# Shaping a minibinder for the iron-sulfur cluster carrier protein

Target, the iron-sulfur cluster carrier protein: MVNKGQIEEVLSKIVDPEIGLPITEMKLVDKIDINEKGEVSIEFHLTAPFCPPIFALHIAEEIKKNVSGIEGVKDVKVTLKGHYMAEAINKMVNKKK

Starting binder: SEEERIRALRENLALFARLFWQIKGEVRRLLGDERRARRVMRELKRGAATSESMARAVRKYAREVGGDPRAVRLMNELMRTYNRVFRLLMQ

Structure prediction before any mutation:
Amino acid sequence: MVNKGQIEEVLSKIVDPEIGLPITEMKLVDKIDINEKGEVSIEFHLTAPFCPPIFALHIAEEIKKNVSGIEGVKDVKVTLKGHYMAEAINKMVNKKK
Amino acid sequence: SEEERIRALRENLALFARLFWQIKGEVRRLLGDERRARRVMRELKRGAATSESMARAVRKYAREVGGDPRAVRLMNELMRTYNRVFRLLMQ
Repeated sequence: MVNKGQIEEVLSKIVDPEIGLPITEMKLVDKIDINEKGEVSIEFHLTAPFCPPIFALHIAEEIKKNVSGIEGVKDVKVTLKGHYMAEAINKMVNKKK
Repeated sequence: SEEERIRALRENLALFARLFWQIKGEVRRLLGDERRARRVMRELKRGAATSESMARAVRKYAREVGGDPRAVRLMNELMRTYNRVFRLLMQ
């Protein structure tokens, strides 16, 4: 069964492309929820509410991709909070292939 | 198709981030001034808010790096990739 530590380890490998620090070190990850079915929900924010959407979407996609790669994870929902385009970004990142 | 659009968006988004990081390295190397290089990259990031501001930022910093062929190529590729990402996102 996937656990919070495995998810945190994966998230620690995702870096902000300008700053070069892991998003976990920057305290950007707000919430990690895991259920018995292996469904994972991750909430995060960015340091600026007006960060250009291309960078915000990149980070959201990296979270989705890397957490989805963990054995035992069935589905990943990524929620960006506090960004002016959060609704559009969340809709795009959570679309299925 | 929608599947092709999403796949292309994700590919170009990853490429954009990689290009931005590579440009950071080239700008630091070419300018030799950490404070100046940090300002260049911050202004490039701010330029990414719209296509117009992105094009302006790319042109400005292509001139600032003295037309270095690798830096100019990376910045042109960044601009092309930026445009593809926003076109795909806004559909």

Nothing here was measured: all structures and effects on binding are a model's predictions.

## The middle of helix 1 and its neighbours

With the starting binder as the template, what does F16W/F20A do, enlarging one ring on helix 1 and removing another?

Prediction: The variant ranks lower. In the template, Phe16 lies against target Ile54 and Phe55, and Phe20 against target Glu18 and Phe55. The variant has no reliable pose, so crowding at position 16 and a gap at 20 are only possibilities.

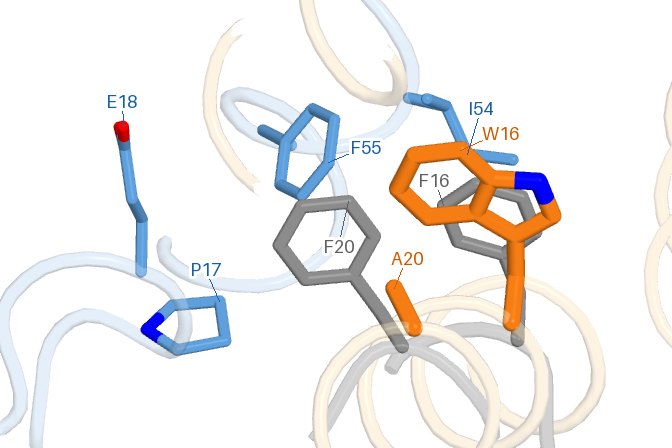
F16W/F20A laid onto the template's pose near target Pro17, Glu18, Ile54 and Phe55, with old side chains gray, new ones orange and target residues blue. Dashes in these pictures mark polar contacts in a single prediction; the text goes by what most predictions agree on, which may be fewer bonds.

How does L13S fare, putting a small polar residue on helix 1?

Prediction: It ranks lower than the template. Binder Leu13 nestles among target Ile54, Leu57, His58 and Glu61. Serine probably covers too little of this partly nonpolar patch, though the variant's placement is uncertain.

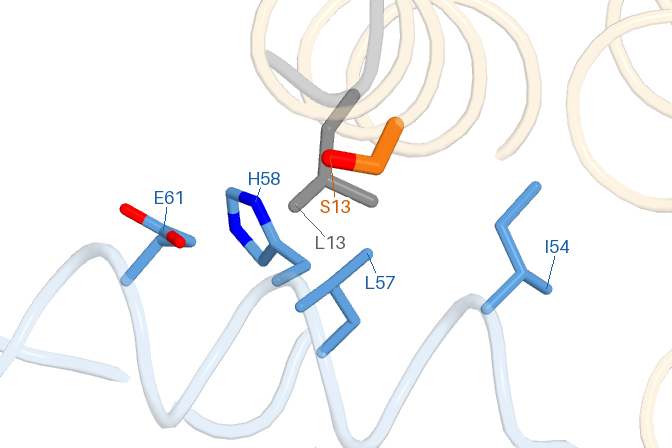
L13S beside target Ile54, Leu57, His58 and Glu61.

What follows from F20I, which trades a ring for a branched hydrocarbon?

Prediction: The design ranks lower. No dependable pose shows what becomes of the contacts with target Glu18 and Phe55. Both side chains are hydrophobic, so phenylalanine's reach or flat shape may matter.

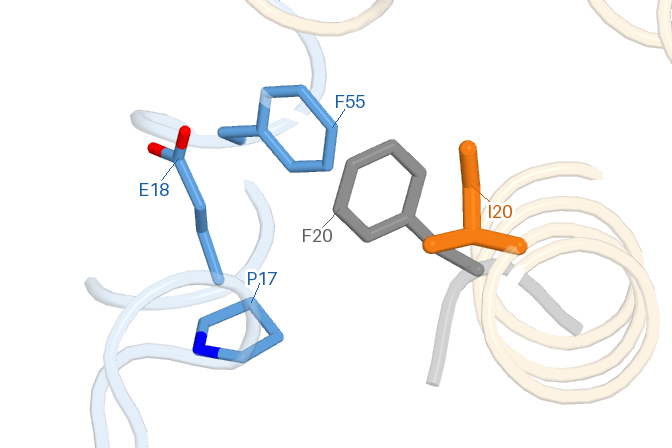
F20I near target Pro17, Glu18 and Phe55.

What happens with L13F/F86N, adding a ring to helix 1 and taking one from helix 4?

Prediction: This pair ranks lower. Phenylalanine may fit poorly where binder Leu13 meets the target helix, while asparagine is a polar substitute for Phe86, which touches target Ile54. The complex is not modelled with confidence, and either replacement could be responsible.

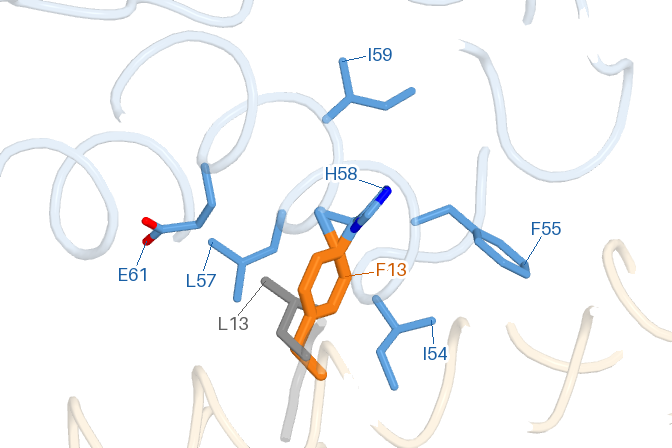
L13F among target Ile54, Leu57, His58 and Glu61.

How does K45L, removing a positive charge from helix 2, compare with the template?

Prediction: It ranks lower. Binder Lys45 rests against target Glu18 and Phe55 and forms a salt bridge with that glutamate. Leucine cannot pair with a charge, a plausible cost, although there is no trustworthy pose to confirm it.

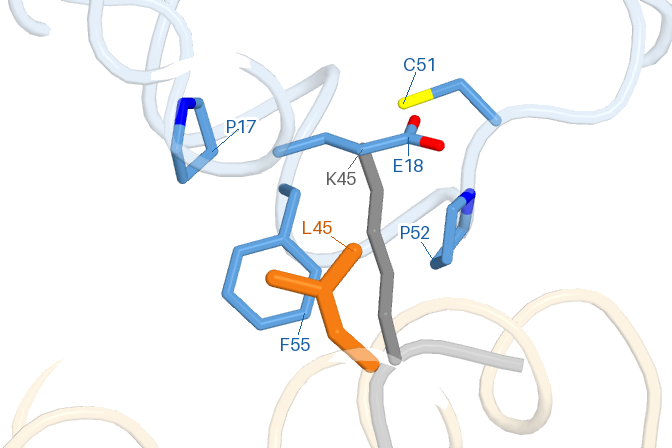
K45L near target Glu18, Pro52 and Phe55.

What does a single added hydroxyl, F16Y, do on helix 1?

Prediction: Tyrosine ranks lower than phenylalanine. The template's ring meets target Ile54 and Phe55, whose side chains offer a hydroxyl no good hydrogen-bond partner. Burying it could be costly, but the variant's position is too uncertain to tell.

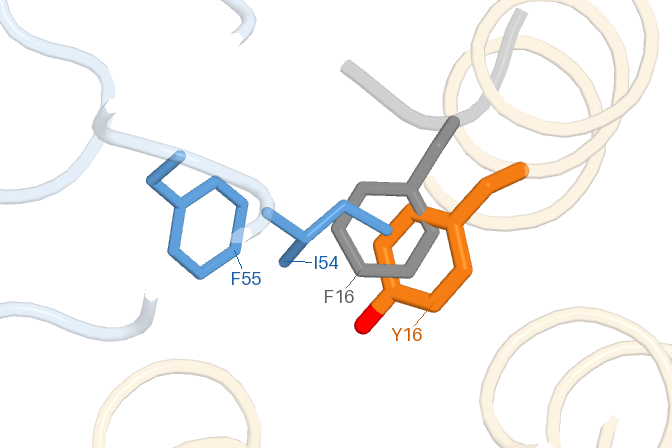
F16Y beside target Ile54 and Phe55.

Farther along helix 1, what is the effect of F20Y/K24N?

Prediction: The result is a lower rank. Tyrosine adds a polar tip to the ring beside target Glu18 and Phe55, and asparagine may be too short to reproduce binder Lys24's hydrogen bond to the target's Glu18 backbone. Without a reliable pose, both explanations are tentative.

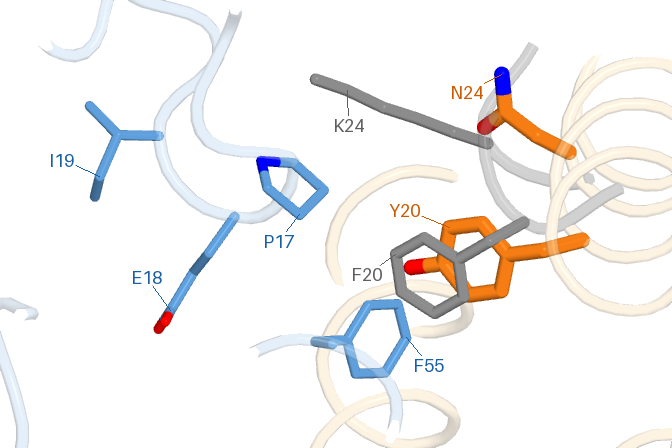
F20Y/K24N near target Pro17, Glu18, Ile19 and Phe55.

What about A17I, which adds bulk in the middle of helix 1?

Prediction: This variant ranks far higher and becomes the template. Binder Ala17 touches only target His58, whereas Ile17 reaches Phe55 as well, suggesting that it fills spare room beside the two rings. Elsewhere, binder Met90 gains contact with target Met85, while Phe20 and Lys24 lose their contacts with target Glu18.

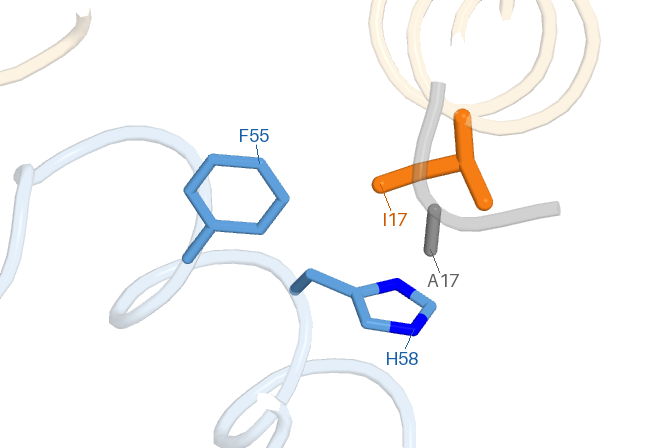
A17I beside target Phe55 and His58.

## Along the target's helices

With Ile17 in place, how does I6T/R46M on helices 1 and 2 fare?

Prediction: The rank is about unchanged, and the template stays. Binder Ile6 lies against target Met92 and Lys95, which threonine only grazes. Met46 settles onto target Pro52, which arginine hardly reaches. Binder Arg42 also meets target Glu18, and Lys45 pairs with target Asp16. Gains and losses may cancel, or each may matter little.

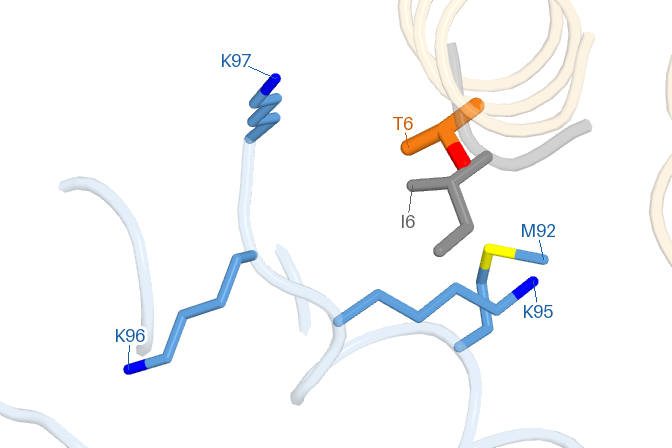
I6T near target Met92, Lys95, Lys96 and Lys97.

What do two new rings, L9F/A48Y, do on those same helices?

Prediction: The variant ranks about level with the template and is not kept. Phe9 retains leucine's contacts with target Leu57 and Met92 and adds Glu61. Tyr48 keeps alanine's contact with target Pro52 but loses Phe55, and binder Leu89 picks up target Leu57. The added bulk brings no evident net benefit.

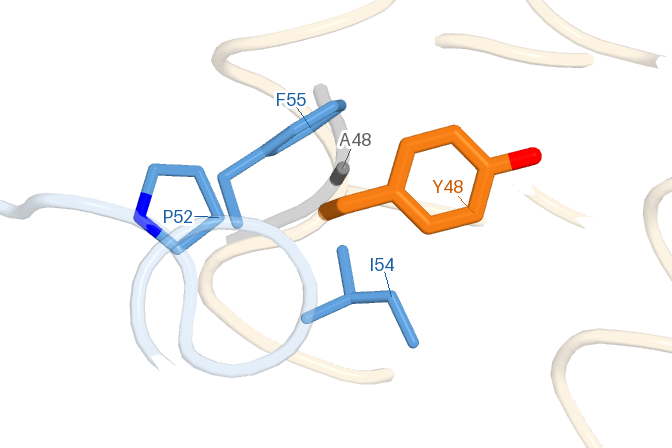
A48Y beside target Pro52, Ile54 and Phe55.

How does R10E/F86N turn out, reversing a charge on helix 1 and removing a ring from helix 4?

Prediction: It ranks lower. Binder Arg10 forms a salt bridge with target Glu61 and a hydrogen bond to the target's Lys95 backbone. Glu10 instead puts a negative charge beside Glu61, and repulsion may outweigh the new salt bridges from Glu10 to target Lys96 and from Lys45 to target Asp16. Asn86 also loses phenylalanine's light touch on target Pro53 and Met85, so the charge reversal is not isolated.

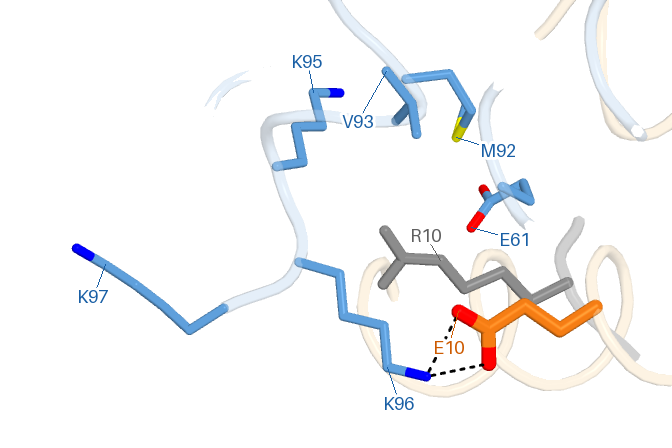
R10E near target Glu61, Lys95 and Lys96.

What happens when I17Q/V85T makes helices 1 and 4 more polar?

Prediction: The pair ranks lower. Gln17 hydrogen-bonds to target His58 but lacks isoleucine's contact with Phe55. Thr85 keeps valine's contact with target Ile54 and adds Pro53. Binder Arg10 and Leu13 also lose packing against target Glu61 and Ile54, respectively. The new hydrogen bond seems not to repay the lost nonpolar contact.

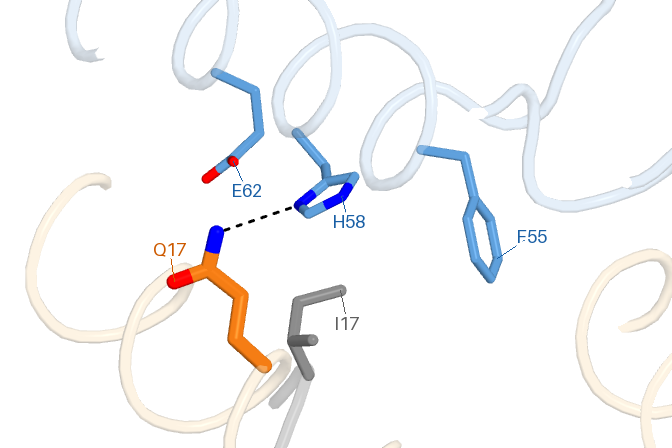
I17Q beside target Phe55, His58 and Glu62.

Where does L13I/L89Y land, shifting a branch on helix 1 and adding a ring to helix 4?

Prediction: It ranks far lower. Ile13 touches target Ile54, Leu57 and His58, just as leucine does. Tyr89 keeps target Met85 and exchanges Ala88 for Met92, while binder Arg42 and Lys45 gain contacts with target Glu18 and Asp16. These contacts do not explain so large a drop.

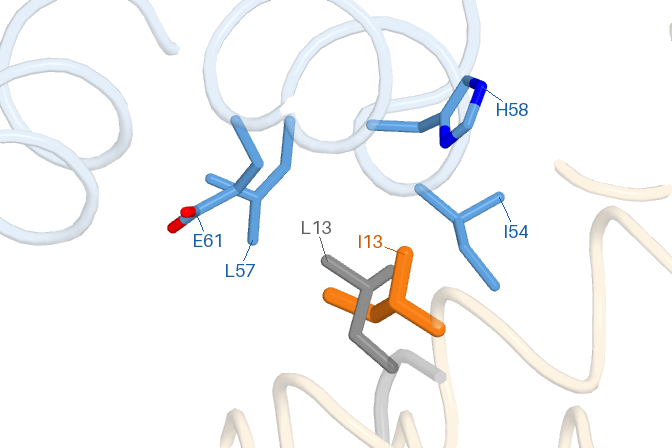
L13I among target Ile54, Leu57, His58 and Glu61.

## The target's loops and the Met85 patch

What comes of W21Y/A49Q, with a smaller ring on helix 1 and a longer, polar side chain on helix 2?

Prediction: The design ranks far higher, and both replacements enter the template. Trp21 has no consistent partner, whereas Tyr21 rests on target Pro17. Where Ala49 only skims the surface, Gln49 lies against target Pro52 and hydrogen-bonds to the target's Phe50 backbone and Tyr84. Binder Phe20 and Lys24 also engage target Pro17, and Arg42 meets target Glu18. Glutamine's reach and amide plausibly suit these loops, but either replacement could drive the gain.

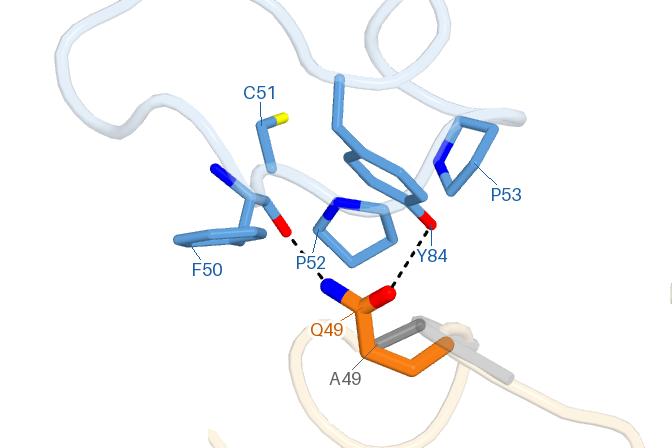
A49Q near target Phe50, Pro52 and Tyr84.

How does Y21G/A48S compare, removing a side chain from helix 1 and adding a hydroxyl to helix 2?

Prediction: This variant ranks far lower. Gly21 loses tyrosine's contact with target Pro17, and Ser48 only brushes target Pro52, where alanine sits closely. Binder Phe20 and Lys24 let go of target Pro17, and Gln49 loses its hydrogen bond to target Tyr84. The fit appears to loosen across several loops, and glycine may also destabilize the helix.

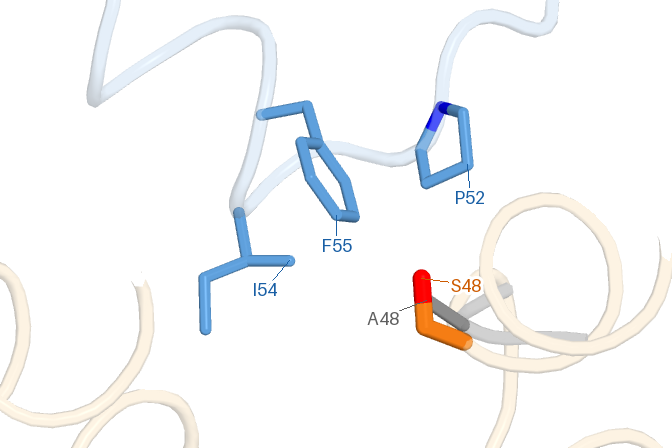
A48S beside target Pro52, Ile54 and Phe55.

What does Y21L/L89F do, taking a ring from helix 1 and placing one on helix 4?

Prediction: It ranks higher and becomes the template. Leu21 keeps tyrosine's contact with target Pro17, which binder Ile17 now reaches too. Leu89 touches only target Met85, whereas Phe89 spans Leu57, Met85, Ala88 and Met92, although binder Met90 leaves target Met85. Broader coverage of this nonpolar patch is a likely reason, but neither replacement is tested alone.

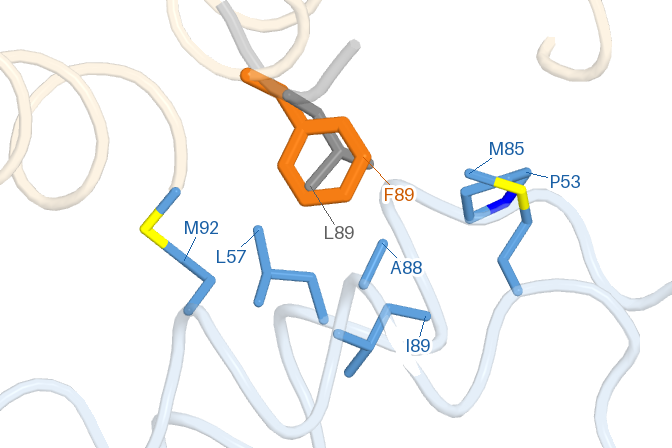
L89F among target Leu57, Met85, Ala88 and Met92.

## The whole interface

The best design carries A17I/W21L/A49Q/L89F, ranks far higher than the start and has a confidently predicted interface.

Its sequence: SEEERIRALRENLALFIRLFLQIKGEVRRLLGDERRARRVMRELKRGAQTSESMARAVRKYAREVGGDPRAVRLMNELMRTYNRVFRLFMQ

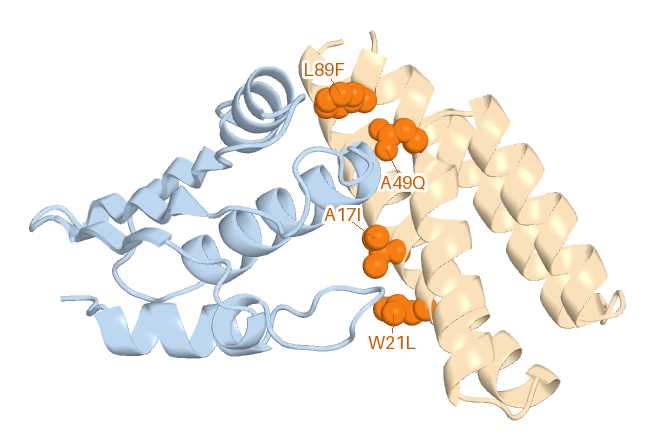
The whole final complex, with the target pale blue, the binder pale orange and the A17I/W21L/A49Q/L89F side chains as orange spheres.

The predictions favor a closely fitted hydrophobic face on binder helix 1, with Leu13, Phe16, Ile17 and Phe20 covering target Ile54, Phe55, Leu57 and His58. Isoleucine at 17 has the clearest support, since it raises the rank on its own. Around this core, they favor binder Arg10 and Lys45 as positive partners for target Glu61 and for Asp16 and Glu18, respectively.

On the evidence of paired replacements, they also favor a binder side chain at 21 that can lie against target Pro17, glutamine at 49 for hydrogen bonds to the target's loops, and phenylalanine at 89 for the nonpolar patch around target Met85.

They disfavor serine at binder position 13, tyrosine at 16, isoleucine at 20 and leucine at 45. Other reshaping of that core, a negative charge at 10, glutamine at 17, glycine at 21, serine at 48 and tyrosine at 89 also deserve caution, though each appears only within a lower-ranking pair.